# Side-chain requirements for a minibinder against a MoaD/ThiS family protein

The site on this MoaD/ThiS family protein from Nitrososphaerota posed a mixed chemical problem. Its strands presented leucine and isoleucine side chains, while neighbouring loops mixed hydrophobic residues with asparagines and acidic groups. A binder had to cover the nonpolar surface without leaving buried polar groups unpaired.

Target sequence: MRNMHLTEGDYRKVVVRILGPLREVEERGVMEISVESDMSLLDVLKRLPERLRERVLVNGDIAPDILVLVNNAELSCFESPKNIRVGVEDIREIVLIPVIHGG

Starting 90-residue minibinder: SIRADLSGASKKDIKEMVRLNAEMDKLIESPDGPQKEELMSKMDQFKALVIKAVTFRDASGNIVKYKDMSSGDKITVMAQGREAMRELNQ

Modelled complex:
């Protein structure tokens, strides 16, 4: 018998770092998630553990008090962050930063 | 792939990029979370300075303008810039 091999779109690991008060729902402050090259940033965030996902995503979108860095670059560098893809942008690391709004 | 080339950047601009990057890292690591406006302002300043001071080159060594880069290349060169500034801050 032969094992089946996936020959399309590599699976890869993305490191997710969780900072500040978000560590209340993820005590290690870091995790790896398995993703596919054609997944969007939002698709990746939907794979977070439920408690963390519910804090980071509100109505299917990134919560307004969370800043996201992709490979150390803040999302405002991009016109359409929901459309950035793991394989196209070579996403290796996501940092989730709960921020304080000024008012 | 596109890479950041720091060799032509002035000493003044290098020092300022190092300072901004260190301040960004400190804000990001704030135990209670950073003020959004302060962090984003420093990120915008850092980005603008990298675009001004750093040369970007393709695999053949040809200069590539930041505005002409794909989203992935923009992420890559900014990440290279931040890592280079961390190394210079040693």
């Amino acid at each position: 018998m032969r094992n089946m091999h996936l020959t399309e779109g590599d699976y890869r690991k993305v490191v997710v770092r969780i900072l500040g008060p978000l560590r209340e729902v993820e005590e290690r402050g870091v995790m790896e998630i398995s993703v596919e090259s054609d997944m969007s940033l939002l698709d990746v965030l939907k794979r977070l553990p439920e408690r963390l996902r519910e804090r980071v995503l509100v109505n299917g979108d990134i919560a307004p008090d969370i800043l996201v860095l992709v490979n150390n670059a803040e999302l405002s560098c991009f016109e359409s962050p929901k459309n950035i893809r793991v394989g196209v942008e070579d996403i290796r690391e996501i940092v989730l930063i709960p921020v304080i709004h000024g008012g | 792939s596109i890479r950041a080339d720091l060799s032509g950047a002035s000493k003044k601009d290098i020092k300022e990029m190092v300072r901004l990057n260190a301040e960004m890292d400190k804000l990001i690591e704030s135990p209670d979370g950073p003020q959004k406006e302060e962090l984003m302002s420093k990120m915008d300043q850092f980005k603008a300075l990298v675009i001004k001071a750093v040369t970007f080159r393709d695999a053949s060594g040809n200069i590539v303008k930041y505005k002409d880069m794909s989203s992935g290349d923009k992420i890559t060169v900014m990440a290279q810039g931040r890592e280079a500034m961390r190394e210079l801050n040693q």

All structures and effects on binding were computed, not measured. Each design was made from, and compared with, the best design up to that point, called the baseline. Residues belong to the binder unless identified as the target's.

## 1. Position 79

The binder with alanine 79 changed to phenylalanine was predicted to fall far below the baseline. Ala79, in helix 3, had rested against target Asn71, whereas the variant could not be placed reliably. The ring probably needed more room than this spot offered.

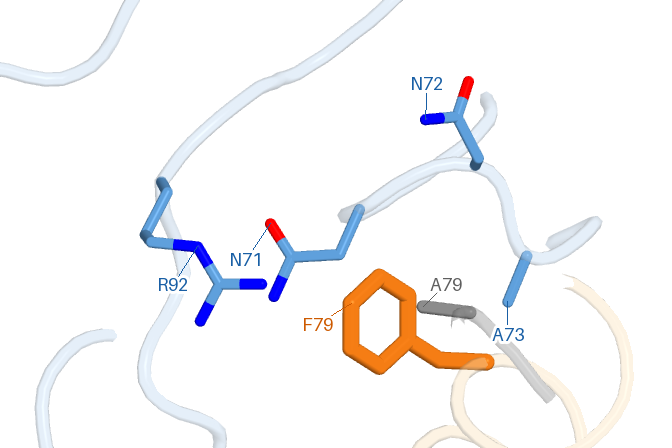
Alanine 79 (gray) to phenylalanine (orange), with target Asn71, Asn72, Ala73 and Arg92 in blue. Each close-up shows one of several predicted models, with close polar atoms joined by dashes; the description keeps to bonds found in a majority of the models.

## 2. Positions 35, 39 and 74

Changing glutamine 35 to leucine, leucine 39 to phenylalanine and lysine 74 to methionine counted as a loss for predicted binding. Leu35 added target His101, Phe39 added target Leu69, and Met74 settled against target Phe78, which Ser71 no longer reached. The extra packing did not explain the decline.

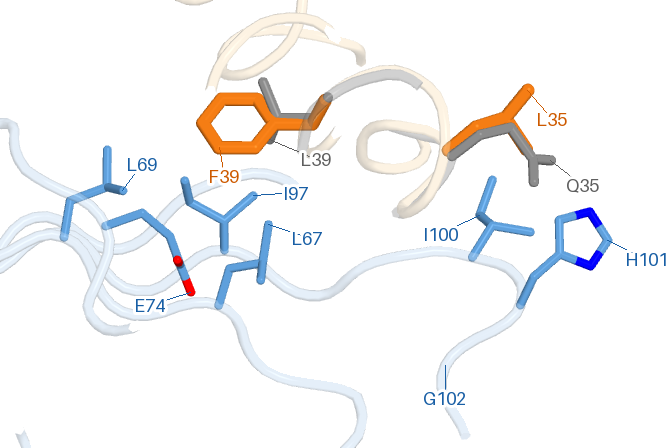
Leucine 39 to phenylalanine and glutamine 35 to leucine, near target Leu67, Leu69, Ile100 and His101.

## 3. Positions 33, 43 and 78

In the calculations, changing glycine 33 to glutamate, methionine 43 to phenylalanine and methionine 78 to phenylalanine appeared to boost binding. Loop residue Glu33 lay against target Pro21, Pro98 and Ile100, which glycine had only grazed. Phe43 in helix 2 kept target Glu74 and added target Leu69, while binder Phe78 in helix 3 met the target's own Phe78. Lys47 also gained a hydrogen bond to the backbone of target Cys77.

Broader nonpolar coverage plausibly helped, although no single change could be credited. All three entered the baseline.

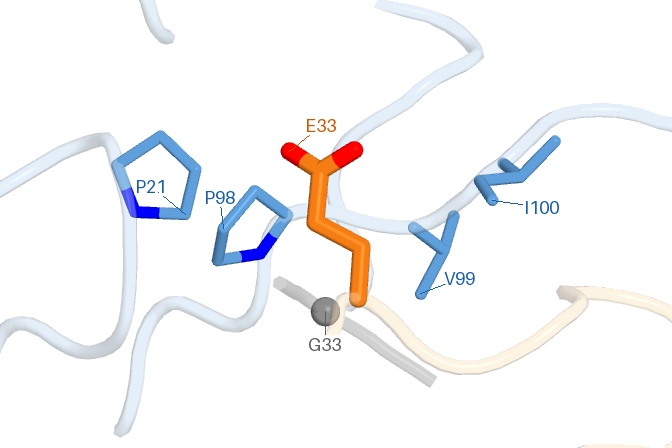
Glycine 33 to glutamate, beside target Pro21, Pro98, Val99 and Ile100.

## 4. Position 39

With leucine 39 changed to methionine, the binder was predicted to underperform the baseline. This helix 2 residue retained target Leu67 and additionally reached target Ile97. The added contact may not have repaid the cost of ordering a more flexible side chain.

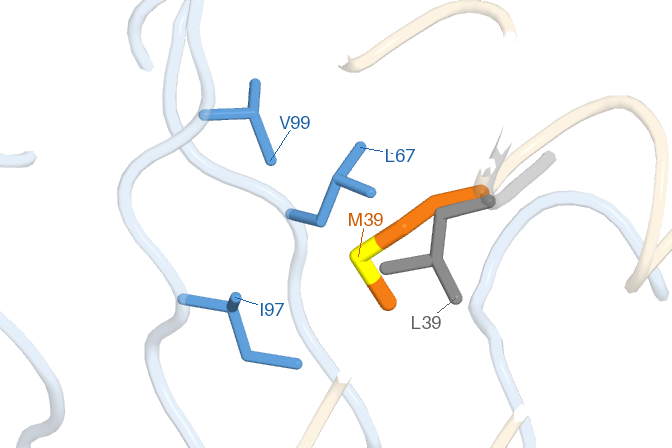
Leucine 39 to methionine, with target Leu67, Ile97 and Val99.

## 5. Position 36

Changing lysine 36 to glycine was a heavy loss for predicted binding. From helix 2, Lys36 had contacted target Leu67, Val99 and His101 and hydrogen-bonded to the target backbone at Pro64 and Ile100. No dependable complex emerged with glycine, which removed the long side chain and may also have loosened the helix.

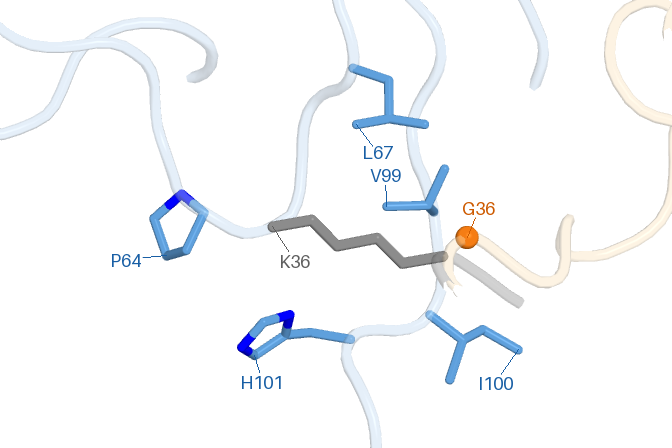
Lysine 36 to glycine, overlaid on the earlier pose near target Pro64, Leu67, Val99 and His101.

## 6. Position 82

As modelled, changing arginine 82 to aspartate appeared to compromise binding severely. Arg82 in helix 3 had lain against target Asn72 and formed hydrogen bonds with it, including to its backbone. The variant's placement was uncertain. Aspartate, being short and lacking a side-chain donor, probably could not replace those bonds.

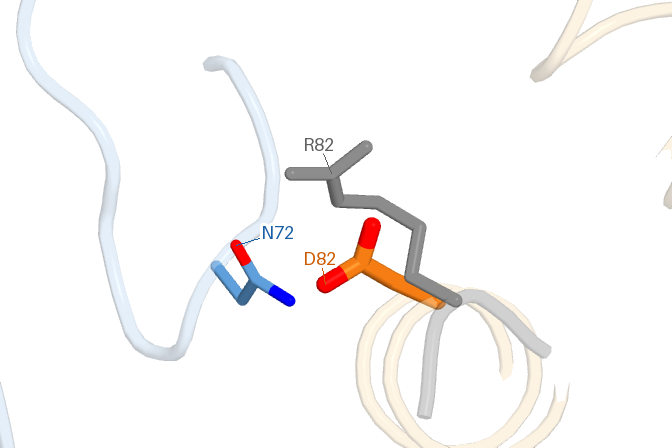
Arginine 82 to aspartate, overlaid on the earlier pose beside target Asn72.

## 7. Positions 35, 43 and 74

The design combining glutamine 35 to lysine, phenylalanine 43 to leucine and lysine 74 to leucine trailed far behind the baseline in predicted binding. Lys35 still met target Ile100, but Leu43 lost target Leu69, and Leu74 gave up a salt bridge to target Glu79. Either loss could have contributed.

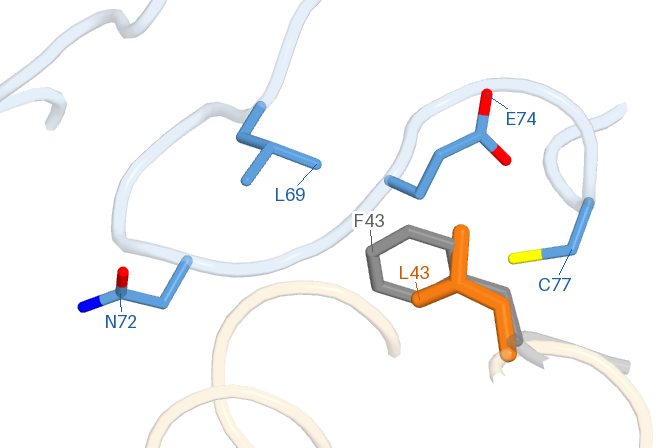
Phenylalanine 43 to leucine, with target Leu69, Asn72, Glu74 and Cys77.

## 8. Position 43

Changing phenylalanine 43 to lysine amounted to a major setback for predicted binding. The ring had covered target Leu69 and Glu74, and without it no convincing bound arrangement was found. Despite the nearby acid, this position seemed to need nonpolar bulk more than positive charge.

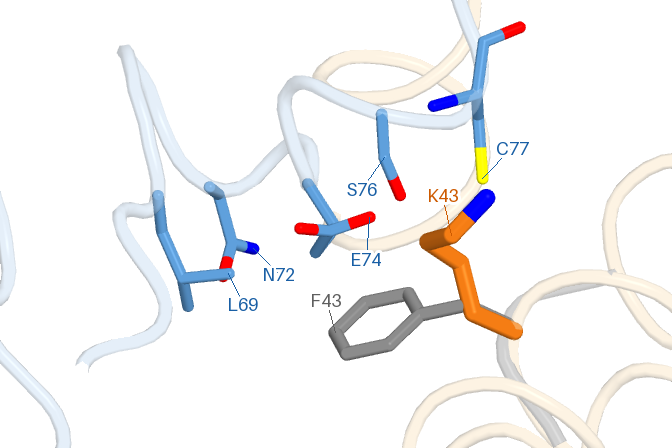
Phenylalanine 43 to lysine, overlaid on the earlier pose near target Leu69 and Glu74.

## 9. Position 66

In the predictions, changing tyrosine 66 to glutamine appeared to weaken binding. This loop tyrosine had only brushed target Cys77 and Phe78, and glutamine made no persistent contact. Such marginal contacts offered little explanation.

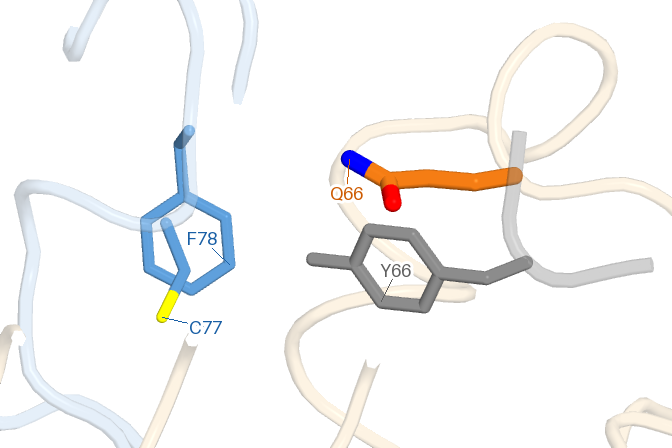
Tyrosine 66 to glutamine, near target Cys77 and Phe78.

## 10. Positions 37, 44 and 82

With glutamate 37 changed to glutamine, aspartate 44 to asparagine and arginine 82 to phenylalanine, the binder was predicted to perform far worse than the baseline. It could not be positioned with confidence. Previously, Glu37 had hydrogen-bonded to the backbone of target Gly102, Asp44 had skimmed target Cys77, and Arg82 had bonded to target Asn72. Losing arginine's donors was a plausible cause, given design 6, but was not isolated here.

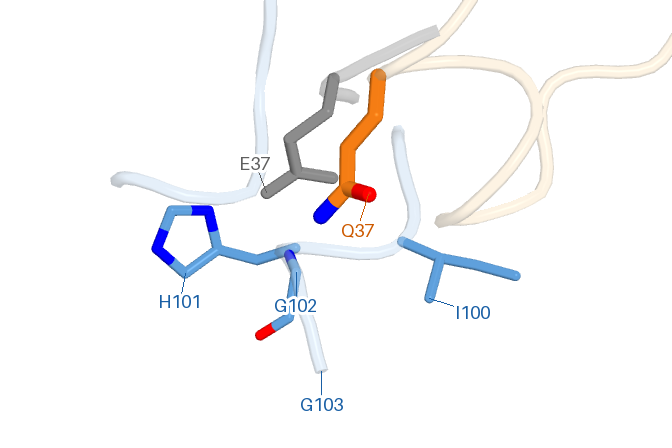
Glutamate 37 to glutamine, overlaid on the earlier pose near target Ile100 through Gly103.

## 11. Position 79

Changing alanine 79 to glycine was a win for predicted binding and was carried forward. Alanine had made only glancing contact with target Asn71 in the baseline, and glycine lightly touched target Asn71, Asn72 and Ala73. Together with design 1, this suggested that minimal bulk let helix 3 fit more comfortably against the target loop.

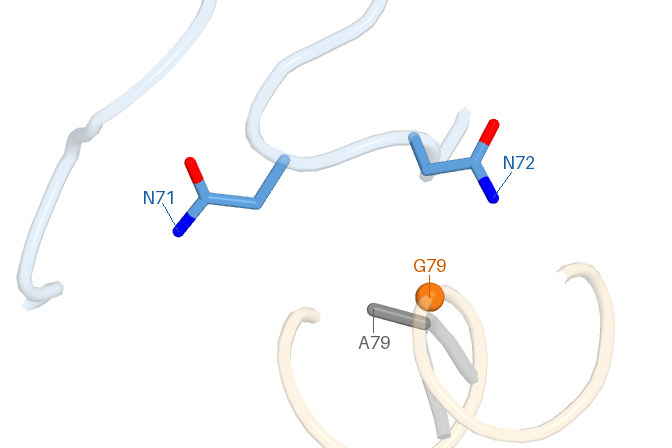
Alanine 79 to glycine, beside target Asn71 and Asn72.

## 12. Positions 33, 34 and 44

By computation, changing glutamate 33 to leucine, proline 34 to leucine and aspartate 44 to lysine appeared to impair binding greatly. Positions 33 and 44 kept their contacts. Leu34 preserved the backbone hydrogen bond to target Ile100 but lost proline's packing against target Ile97 and Val99, and Arg82 lost a hydrogen bond to target Asn72. Proline's rigid ring may have helped seat the binder loop.

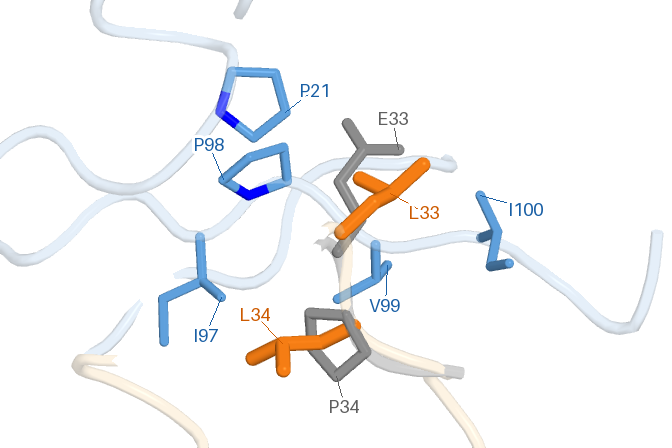
Glutamate 33 and proline 34 to leucine, with target Pro21 and Ile97 through Ile100.

## 13. Position 37

The binder with glutamate 37 changed to methionine was predicted to perform like the baseline, and the change was not retained. Met37 in helix 2 lost the hydrogen bond to the backbone of target Gly102 and found no lasting partner. That bond apparently contributed little.

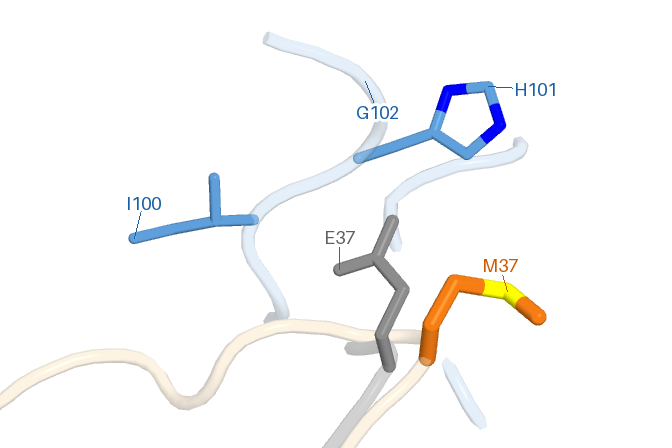
Glutamate 37 to methionine, near target Ile100, His101 and Gly102.

## 14. Positions 33, 44 and 74

Changing glutamate 33 to glycine, aspartate 44 to leucine and lysine 74 to arginine was roughly neutral for predicted binding, so the baseline stood. Gly33 kept only faint contact with target Pro21, Pro98 and Ile100, while the other two positions held their partners. Unless those changes compensated, Glu33 mattered less than its contacts implied.

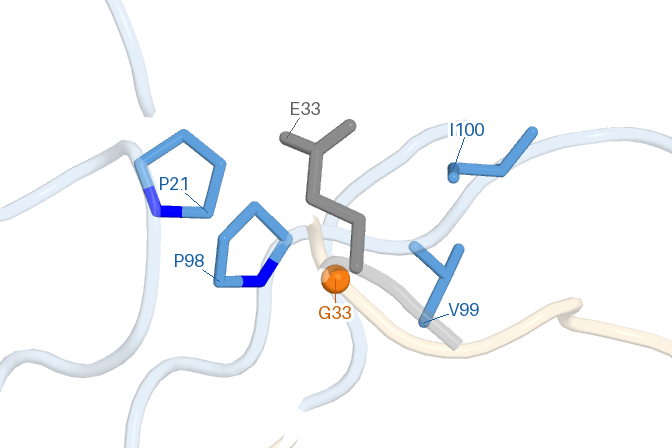
Glutamate 33 to glycine, with target Pro21, Pro98, Val99 and Ile100.

## 15. Positions 43, 47 and 75

In the calculations, changing phenylalanine 43 to lysine, lysine 47 to glycine and isoleucine 75 to valine appeared to reduce binding sharply. Phe43 had covered target Leu69 and Glu74, Lys47 had grazed target Cys77, and Ile75 had met target Val70, Phe78 and Glu89. No reliable complex was obtained. Because Lys43 alone had done the same, the other changes could not be judged.

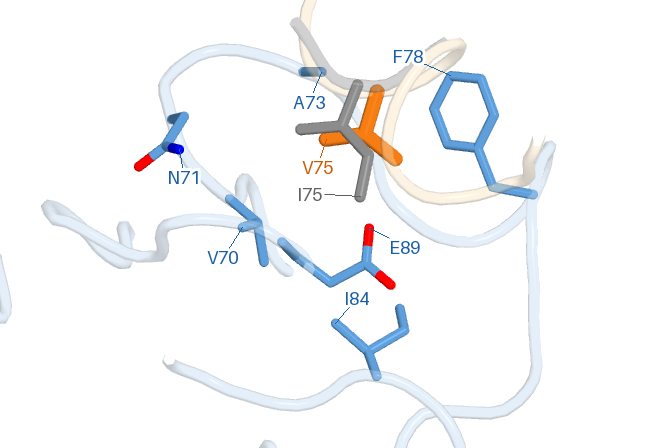
Isoleucine 75 to valine, overlaid on the earlier pose near target Val70, Phe78, Ile84 and Glu89.

## 16. Positions 34, 44 and 66

The design combining proline 34 to tryptophan, aspartate 44 to arginine and tyrosine 66 to arginine was predicted to underperform the baseline by a wide margin. Both arginines stayed peripheral. Trp34 kept target Ile97 but lost target Val99 and the backbone bond to target Ile100, while Glu33 lost its packing against target Pro21, Pro98 and Ile100. The bulky indole probably displaced the loop.

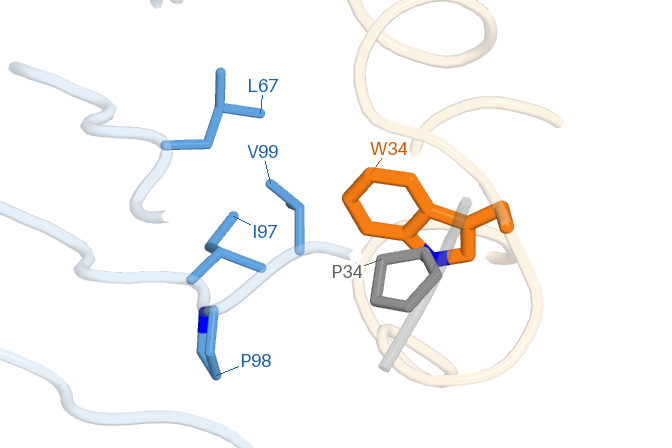
Proline 34 to tryptophan, with target Leu67, Ile97, Pro98 and Val99.

## 17. Positions 44, 71 and 76

Changing aspartate 44 to lysine, serine 71 to glutamate and threonine 76 to asparagine counted as a gain for predicted binding, and all three were kept. Lys44 reached target Ser76. In helix 3, Glu71 hydrogen-bonded to the target backbone at Glu79 and Ser80. Asn76 bonded to target Asn71 and the backbone of target Glu89, where threonine had lacked a stable partner.

Together, the additions may have outweighed repulsion between Glu71 and target Glu79, and the loss of an Arg82 hydrogen bond to target Asn72.

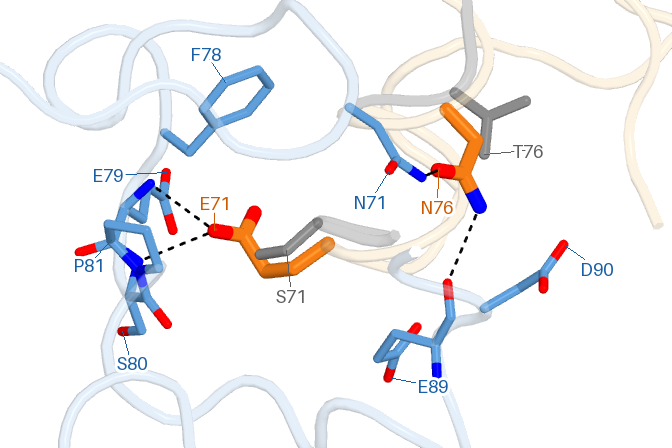
Serine 71 to glutamate and threonine 76 to asparagine, with target Asn71, Glu79, Ser80 and Glu89.

## 18. Positions 43, 71 and 86

As modelled, changing phenylalanine 43 to tyrosine, glutamate 71 to glycine and arginine 86 to glycine appeared to compromise binding severely. Tyr43 retained target Leu69 and Glu74. The glycines removed hydrogen bonds to target Glu79, Ser80 and Asn72 and may have destabilized helix 3. Any cost of the tyrosine hydroxyl could not be separated.

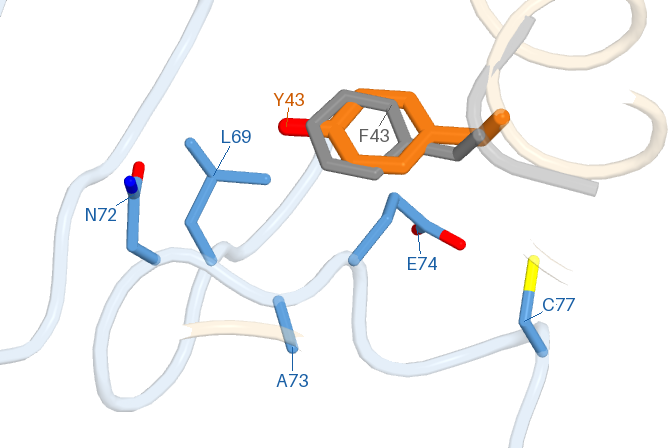
Phenylalanine 43 to tyrosine, near target Leu69, Ala73 and Glu74.

## 19. Positions 36, 75 and 83

With lysine 36 changed to leucine, isoleucine 75 to leucine and glutamate 83 to aspartate, predicted binding fell far below the baseline. Leu36 lost target Leu67 and the hydrogen bond to the backbone of target Pro64. Leu75 exchanged target Ile84 for target Ala73 and Glu89, while Asp83 still bonded to target Asn72. Leu39, Lys44 and Lys47 also lost contacts, suggesting a shift in helix 2. The result fitted a need for Lys36 without isolating it.

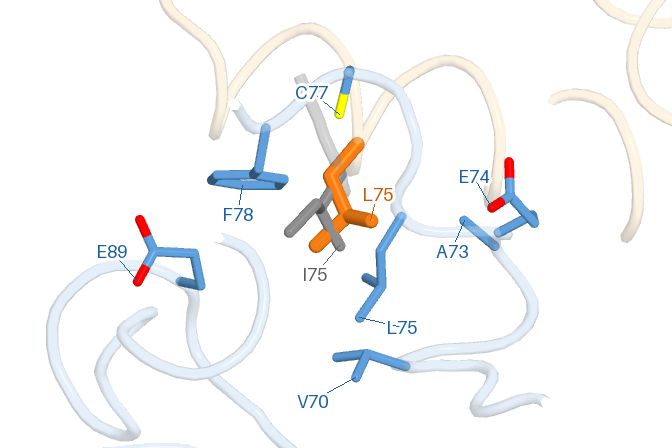
Isoleucine 75 to leucine, with target Val70, Ala73, Phe78 and Glu89.

## The resulting binder and the target's preferences

Design 17 was the best overall, with far better predicted binding than the start and a confidently modelled interface. It carried Glu33, Phe43 and Phe78 from design 3, Gly79 from design 11, and its own Lys44, Glu71 and Asn76.

Final sequence: SIRADLSGASKKDIKEMVRLNAEMDKLIESPDEPQKEELMSKFKQFKALVIKAVTFRDASGNIVKYKDMSEGDKINVFGQGREAMRELNQ

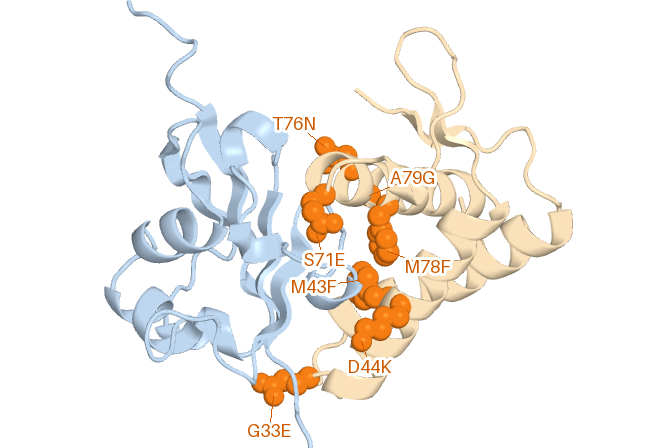
The final complex, with the target pale blue, the binder pale orange and side chains differing from the start as orange spheres.

Single changes gave the clearest guidance. The predictions favored lysine at 36, combining aliphatic packing with a hydrogen bond to target Pro64, and leucine at 39 against target Leu67. They also favored a nonpolar ring at 43 over target Leu69, glycine at 79 beside target Asn71, and a long hydrogen-bond donor at 82 for target Asn72. Tyrosine was preferred to glutamine at 66 for unclear reasons.

Grouped changes gave more tentative support to proline at 34 against target Ile97 and Val99, isoleucine at 75 and phenylalanine at 78 around target Phe78, and hydrogen-bonding side chains at 71, 76 and 86. Positions 33, 37 and 44 seemed more tolerant. The predictions argued against bulk at 79, lysine at 43, large replacements for Pro34, and removal of the donors at 36 or 82.